How does a small helical protein grip a surface that is greasy in the middle and charged at the edges? This site on a DUF4258 domain-containing protein from Bacteroidales offered hydrophobic strands, flanked by an acidic loop and by helices rich in lysine and arginine.

Target: MLDSMKFIFSKHAEEQMLRRGLDKDQVLTVIQNPDEIIADDSEEVVIFQSVIKENEQLFLLRVFINRSKQPKRIVTLYKTTKIKKYYEGKI

Starting minibinder, 74 residues long: MSESEEFEEASLELLAAAERGDKEAAREAIRRLREVAARKVSKIYWQMFDEQVDEGLEASDVRALLAELRERFQ

Here is the predicted structure of the unmutated complex.
Amino acid sequence: MLDSMKFIFSKHAEEQMLRRGLDKDQVLTVIQNPDEIIADDSEEVVIFQSVIKENEQLFLLRVFINRSKQPKRIVTLYKTTKIKKYYEGKI
Amino acid sequence: MSESEEFEEASLELLAAAERGDKEAAREAIRRLREVAARKVSKIYWQMFDEQVDEGLEASDVRALLAELRERFQ
């Protein structure tokens, strides 16, 4: 049985995590159980995203993934307070 | 100018803008990149570039995204 959920972090993504105080466990949780996956027609490059709460503040954690290769590459990631701008789900 | 030459020129302009923190120049360079690459790459790249400009334009972030874009433009 093949594990299609293998991911690697690019060096840049790891540097971003250090600079922005992001925990690998938070990122892996978003990848494994995202609130939304944003893709266009190609679906080779996608954003996995979830709302997270830190210190009573809500952020949208967005993880940019190139899945055209194996293992899939986490290219970059960031969190933003601009949740309504990027979050497409209805409540 | 060929699409490849335009891509490289706009990439260099974007990196230069990021190095000096010039958001207006960065937006223009992104526009030029989009003009030559929009049909070949995911629109998600343009969302990521726009966020980089809005959130603090950093050359290391721009360089990483351009490397991804260049692979797909080829």
């Amino acid at each position: 049985m093949l594990d299609s959920m293998k991911f690697i972090f690019s060096k840049h993504a790891e540097e971003q995590m250090l600079r922005r105080g992001l925990d690998k466990d938070q990122v892996l949780t978003v990848i494994q159980n995202p609130d939304e996956i944003i893709a266009d027609d190609s679906e080779e490059v996608v954003i996995f995203q979830s709302v997270i709460k830190e210190n009573e503040q809500l952020f949208l954690l967005r993880v940019f993934i190139n899945r055209s290769k194996q293992p899939k590459r986490i290219v970059t990631l960031y969190k933003t307070t601009k949740i309504k701008k990027y979050y497409e789900g209805k409540i | 100018m060929s699409e490849s030459e335009e891509f490289e020129e706009a990439s260099l302009e974007l990196l230069a803008a990021a190095e000096r923190g010039d958001k207006e120049a960065a937006r223009e360079a992104i526009r030029r990149l989009r003009e030559v690459a929009a049909r070949k790459v995911s629109k998600i790249y343009w969302q990521m570039f726009d966020e980089q400009v809005d959130e603090g334009l950093e050359a290391s972030d721009v360089r990483a995204l351009l490397a991804e874009l260049r692979e797909r433009f080829q």

Every structure and every change in binding described here was predicted by computer, and none was measured. Each round applied swaps to the parent sequence, meaning the best design up to that point.

Round 1 combined K43M, M48A and E71V. The binder's Lys43 had contacted target Asp40, Met48 lay against target Phe64, and Glu71 paired with target Lys69. Predicted binding was weaker, and the swaps were dropped. The variant could not be placed reliably, so lost hydrophobic contact at Met48 remained only a guess at the cause.

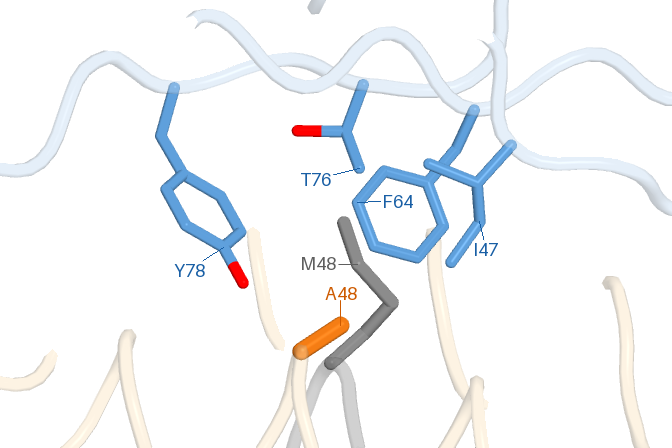
M48A near target Phe64 and Thr76, with the old side chain gray, the new one orange and target residues blue. Throughout, dashed lines are the polar contacts of just the one model drawn; the discussion ignores those that don't recur across predictions.

Round 2 tried A64G and A67E in the binder's fourth helix, where Ala64 rested on target His12 and Ala67 had no lasting partner. Predicted affinity was essentially unchanged, so the parent stayed. Gly64 only grazed His12 and Glu67 found no partner, suggesting that neither supplied much direct contact.

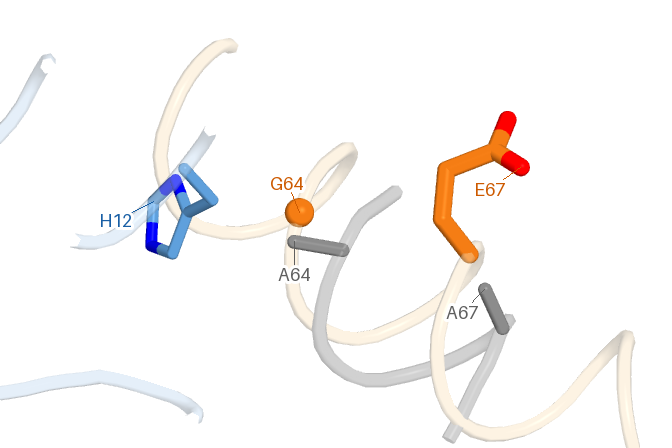
A64G and A67E, with target His12.

In round 3, S60R replaced a serine that brushed target His12 and Arg19. Predicted affinity was higher, and this became the parent sequence. Arg60 sat near Arg19, a meeting of like charges that could hardly explain the gain. The benefit may have arisen elsewhere: binder Ile44 reached target Asp40, and Gln47 added contacts with target Phe64 and Tyr78.

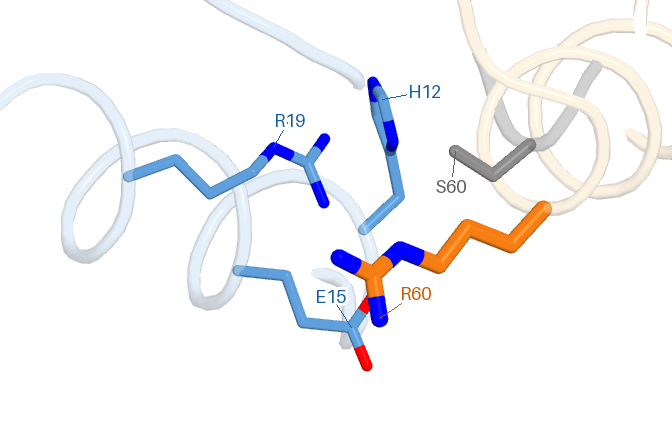
S60R beside target His12, Glu15 and Arg19.

Round 4 changed that arginine with R60E and added L65Y, at a leucine touching target Thr76. The pair lowered predicted affinity and was discarded. Glu60 formed no steady bridge to Arg19, despite its complementary charge. Tyr65 engaged target His12 and Thr76, but binder Gln47 and Glu51 each lost a polar contact, which perhaps cost more.

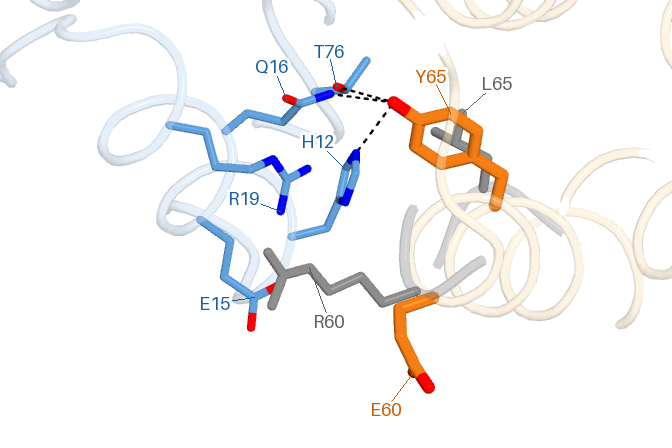
L65Y and R60E near target His12, Arg19 and Thr76.

Round 5 tested Q47F in the third helix. Gln47 had hydrogen-bonded to target Arg62 and Tyr78 while lying against Phe64 and Tyr86. Predicted binding weakened, so glutamine stayed. Phe47 merely skimmed target Ile47 and Phe64, apparently giving up polar bonds for little packing in return.

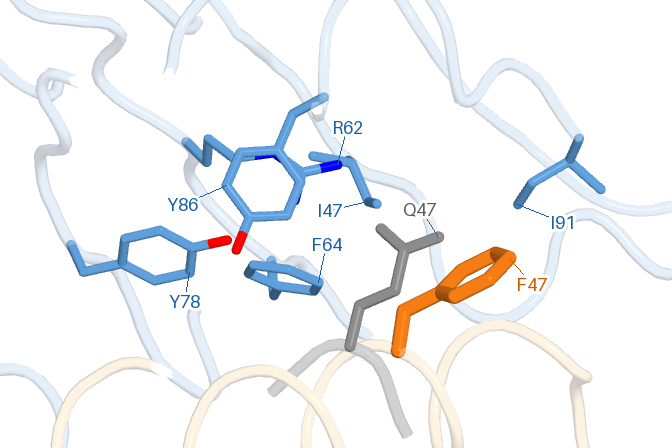
Q47F among target Ile47, Arg62, Phe64 and Tyr78.

Round 6 revisited that glutamine with Q47Y, alongside E58D at a loop residue then lacking a steady partner. Predicted binding was stronger, and both swaps were kept. Tyr47 made only glancing contacts, whereas Asp58 hydrogen-bonded to target Gln16 and formed a salt bridge with Arg20. Binder Glu51 also gained a bridge to target Arg62. These polar links may have helped, though neither swap was tested alone.

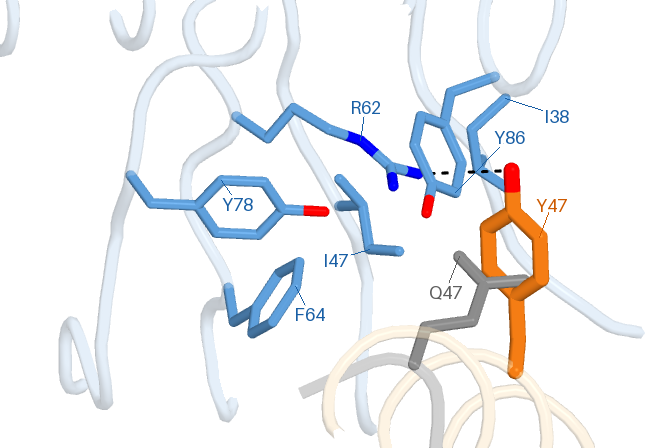
Q47Y among target Ile38, Ile47, Arg62 and Tyr86.

Round 7 brought Y45W, E51D and F73L. Tyr45 had leaned on target Val45, Glu51 engaged target Arg62, Tyr78 and Tyr86, and Phe73 made no sustained contact. Predicted affinity rose, and all three entered the parent sequence. Trp45 kept Val45 and added a hydrogen bond to target Glu44. The shorter Asp51 retained its partners and nestled against Tyr78, while Leu73 stayed unengaged. A closer fit was plausible, but the credit could not be divided.

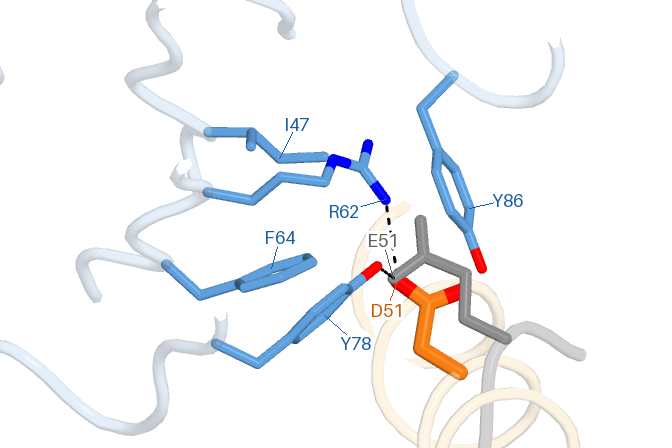
E51D with target Arg62, Tyr78 and Tyr86.

In round 8, W45T removed the indole that met target Glu44 and Val45. Predicted affinity was lower, so tryptophan remained. Threonine scarcely reached Val45, and binder Ser42 lost its hold on Glu44. This position seemed to need a larger side chain.

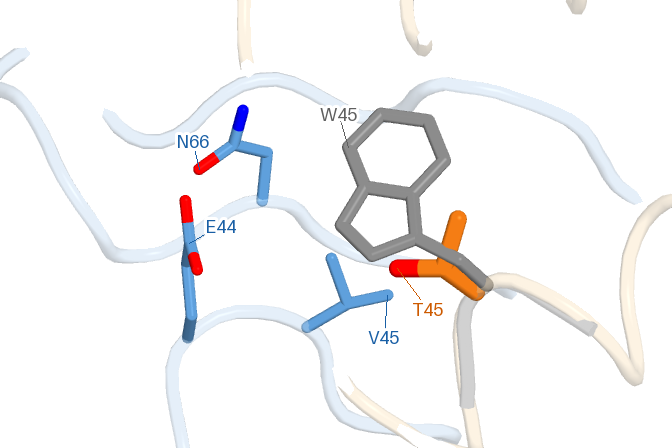
W45T near target Glu44, Val45 and Asn66.

Round 9 combined S42V, W45Y and D51Y. Ser42 had hydrogen-bonded to target Asp40 and Glu44, Trp45 also bonded to Glu44, and Asp51 paired with target Arg62. Predicted binding was far weaker, and nothing was kept. Val42 made only faint contacts, and the tyrosines preserved packing without the polar bonds. Losing so many directional interactions together was the likely cause.

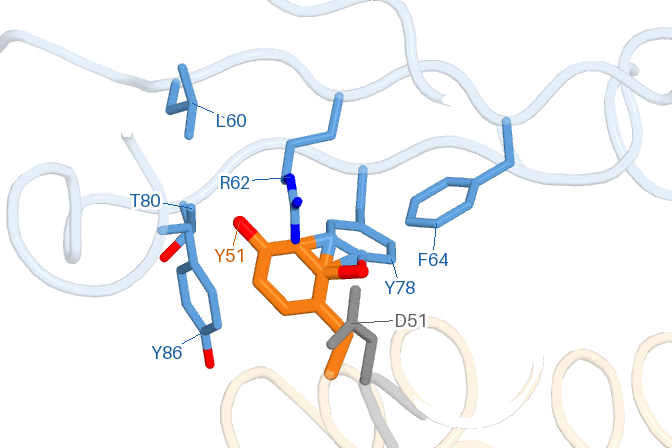
D51Y among target Arg62, Tyr78 and Tyr86.

Round 10 used A64V to enlarge the alanine resting on target His12. Predicted affinity fell, and the swap was dropped. Valine touched the same histidine, so the contacts offered no explanation, although its branched side chain generally suits a helix less well.

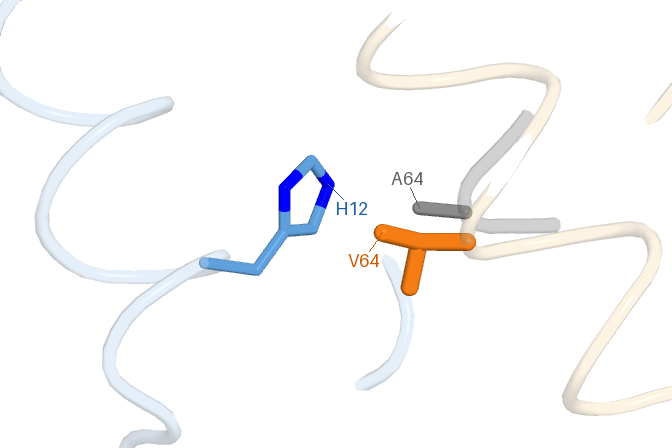
A64V beside target His12.

In round 11, D54E lengthened an aspartate with a salt bridge to target Lys85 and a backbone hydrogen bond to Lys82. Predicted binding held about level, leaving the parent in place. Glu54 kept the backbone bond and lay against Lys85 without bridging to it, hinting that this charge pair was replaceable.

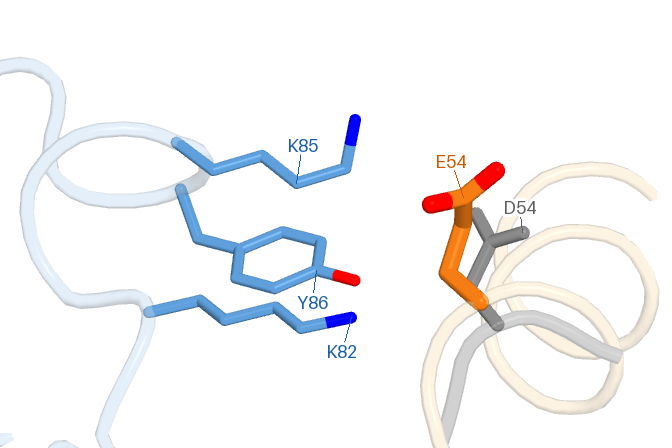
D54E near target Lys82, Lys85 and Tyr86.

Round 12 exchanged three acids through E55M, D58W and E68Y. Glu55 had engaged target Tyr78, Thr80, Lys82 and Tyr86, Asp58 grazed target Arg19, and Glu68 met target Arg73 and Val75. Predicted affinity was much lower, and the variant was set aside. No dependable binding geometry emerged, but stripping negative charge from a surface facing basic residues was a plausible cause.

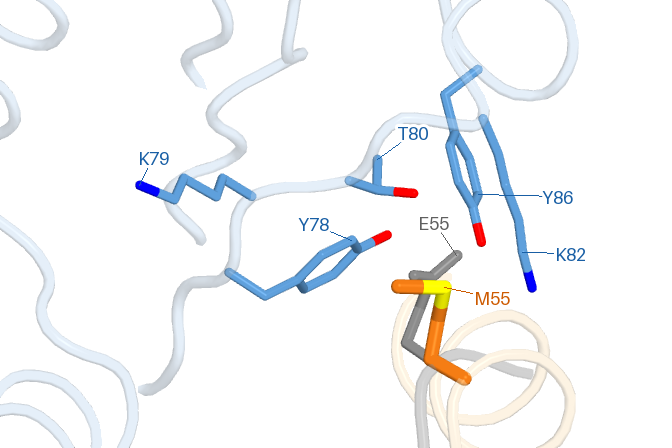
E55M laid onto the earlier design's pose, near target Tyr78, Thr80, Lys82 and Tyr86.

Round 13 tried S42L, W45R and D54E. Ser42 and Trp45 had held the target's acidic loop, while Asp54 met target Lys82 and Lys85. Predicted binding weakened sharply, so the parent stood. Arg45 found a salt bridge to target Glu43 and Glu54 kept both lysines, but Leu42 lost contact. The binder shifted, and its Ile44 left target Ala39 and Val45. Since D54E alone had been neutral, suspicion fell on the other swaps.

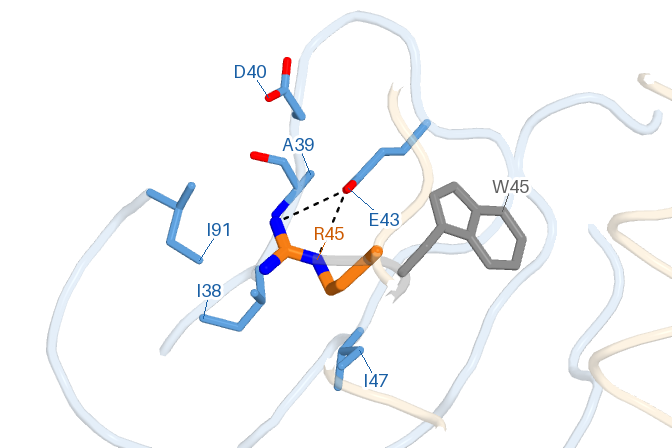
W45R near target Ile38, Asp40 and Glu43, with the old binder laid onto the new pose.

Round 14 reversed charges with K43E, D51R and E55K. Lys43 had touched target Asp40, while Asp51 and Glu55 paired with target Arg62 and Lys82, respectively. The result was lower predicted affinity, and the swaps were discarded. Glu43 kept the backbone bond to Asp40, but Arg51 retained only target Tyr78 and Lys55 disengaged. Positive charges probably fitted poorly against this basic patch.

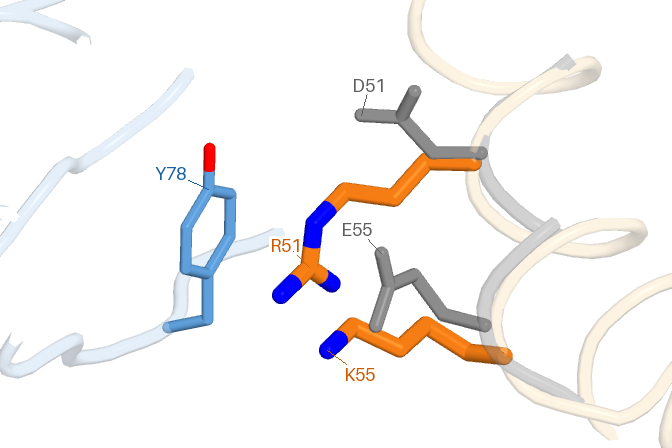
E55K and D51R near target Tyr78, with the old binder laid onto the new pose.

Round 15 made W45F, at the tryptophan contacting target Glu44 and Val45. Predicted affinity hardly moved, and the parent was retained. Phenylalanine lost the hydrogen bond but still covered Val45. Set beside the threonine result, this suggested that ring packing mattered more than that bond.

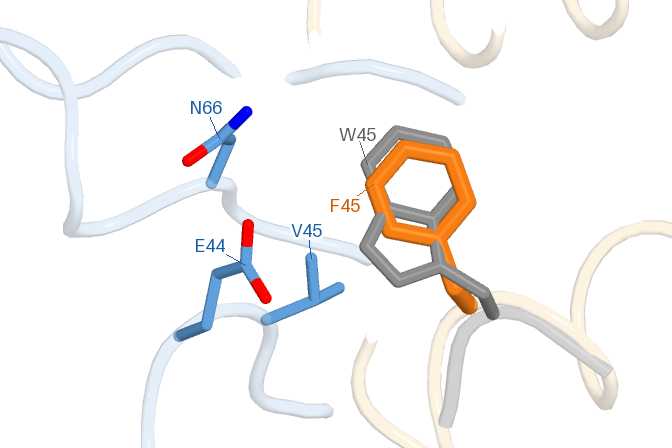
W45F near target Glu44, Val45 and Asn66.

In round 16, Q52G removed a side chain that only brushed target Thr76. Predicted binding was similar, and glutamine stayed. Gly52 had no stable partner, and losses at binder Met48 and Asp51 may have been offset by gains at Glu55, Glu68 and Glu71.

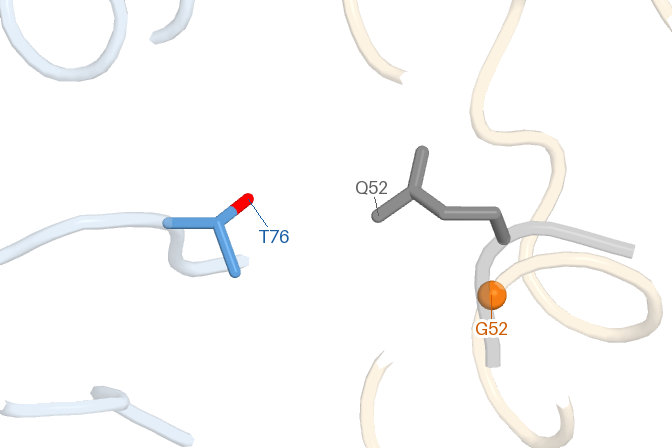
Q52G beside target Thr76.

Round 17 tested A64G by itself, removing the methyl group that lay on target His12. Predicted binding was stronger, and the swap was kept. Gly64 barely reached His12, while binder Ser42, Ile44 and Trp45 gained contacts with target Val45, Asp40 and Val75, respectively. Less bulk may have let the binder settle, consistent with valine's weaker result. The same swap had brought no gain in round 2, but there it came with A67E and a different parent.

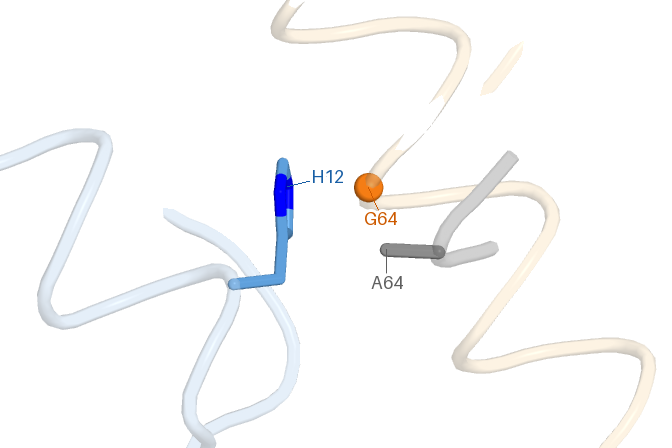
A64G beside target His12.

That variant was the best overall, carrying Y45W, Q47Y, E51D, E58D, S60R, A64G and F73L. Its predicted affinity was far higher than the starting design's, and its interface was modelled with confidence.

Final design: MSESEEFEEASLELLAAAERGDKEAAREAIRRLREVAARKVSKIWWYMFDDQVDEGLDARDVRGLLAELRERLQ

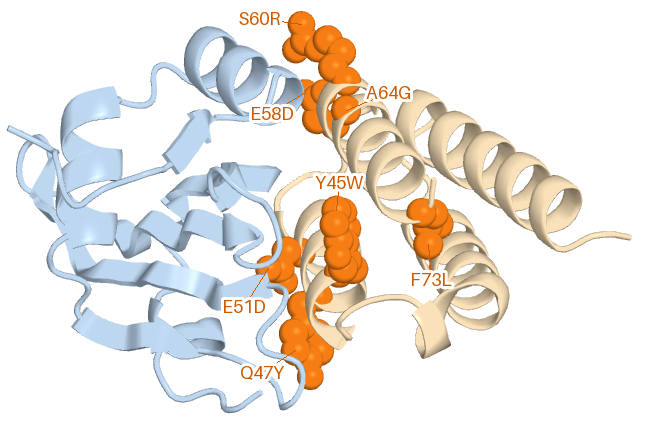
The final complex, with the target pale blue, the binder pale orange and side chains that differ from the start as orange spheres.

The predictions favored a hydrophobic center with polar anchors around it. Binder Ile44 and Met48 covered the target's strands around Val45 and Phe64, supported by an aromatic ring at binder position 45. A small hydrogen-bonding residue at position 42 suited the acidic loop. Acids at binder positions 51 and 55 met target Arg62, Lys82 and the neighboring tyrosines, while those at 58, 61, 68 and 71 faced target Arg19, Arg20 or Arg73. Position 64 did best with minimal bulk, and position 60 with arginine, for reasons the contacts left unclear. Positions 52 and 54 tolerated the swaps tried.

The changes to avoid, by these predictions, were threonine at binder position 45, phenylalanine at 47 and valine at 64. Combined swaps also argued, less directly, against trimming Met48, making position 42 hydrophobic, or replacing the acidic anchors with greasy or positive side chains.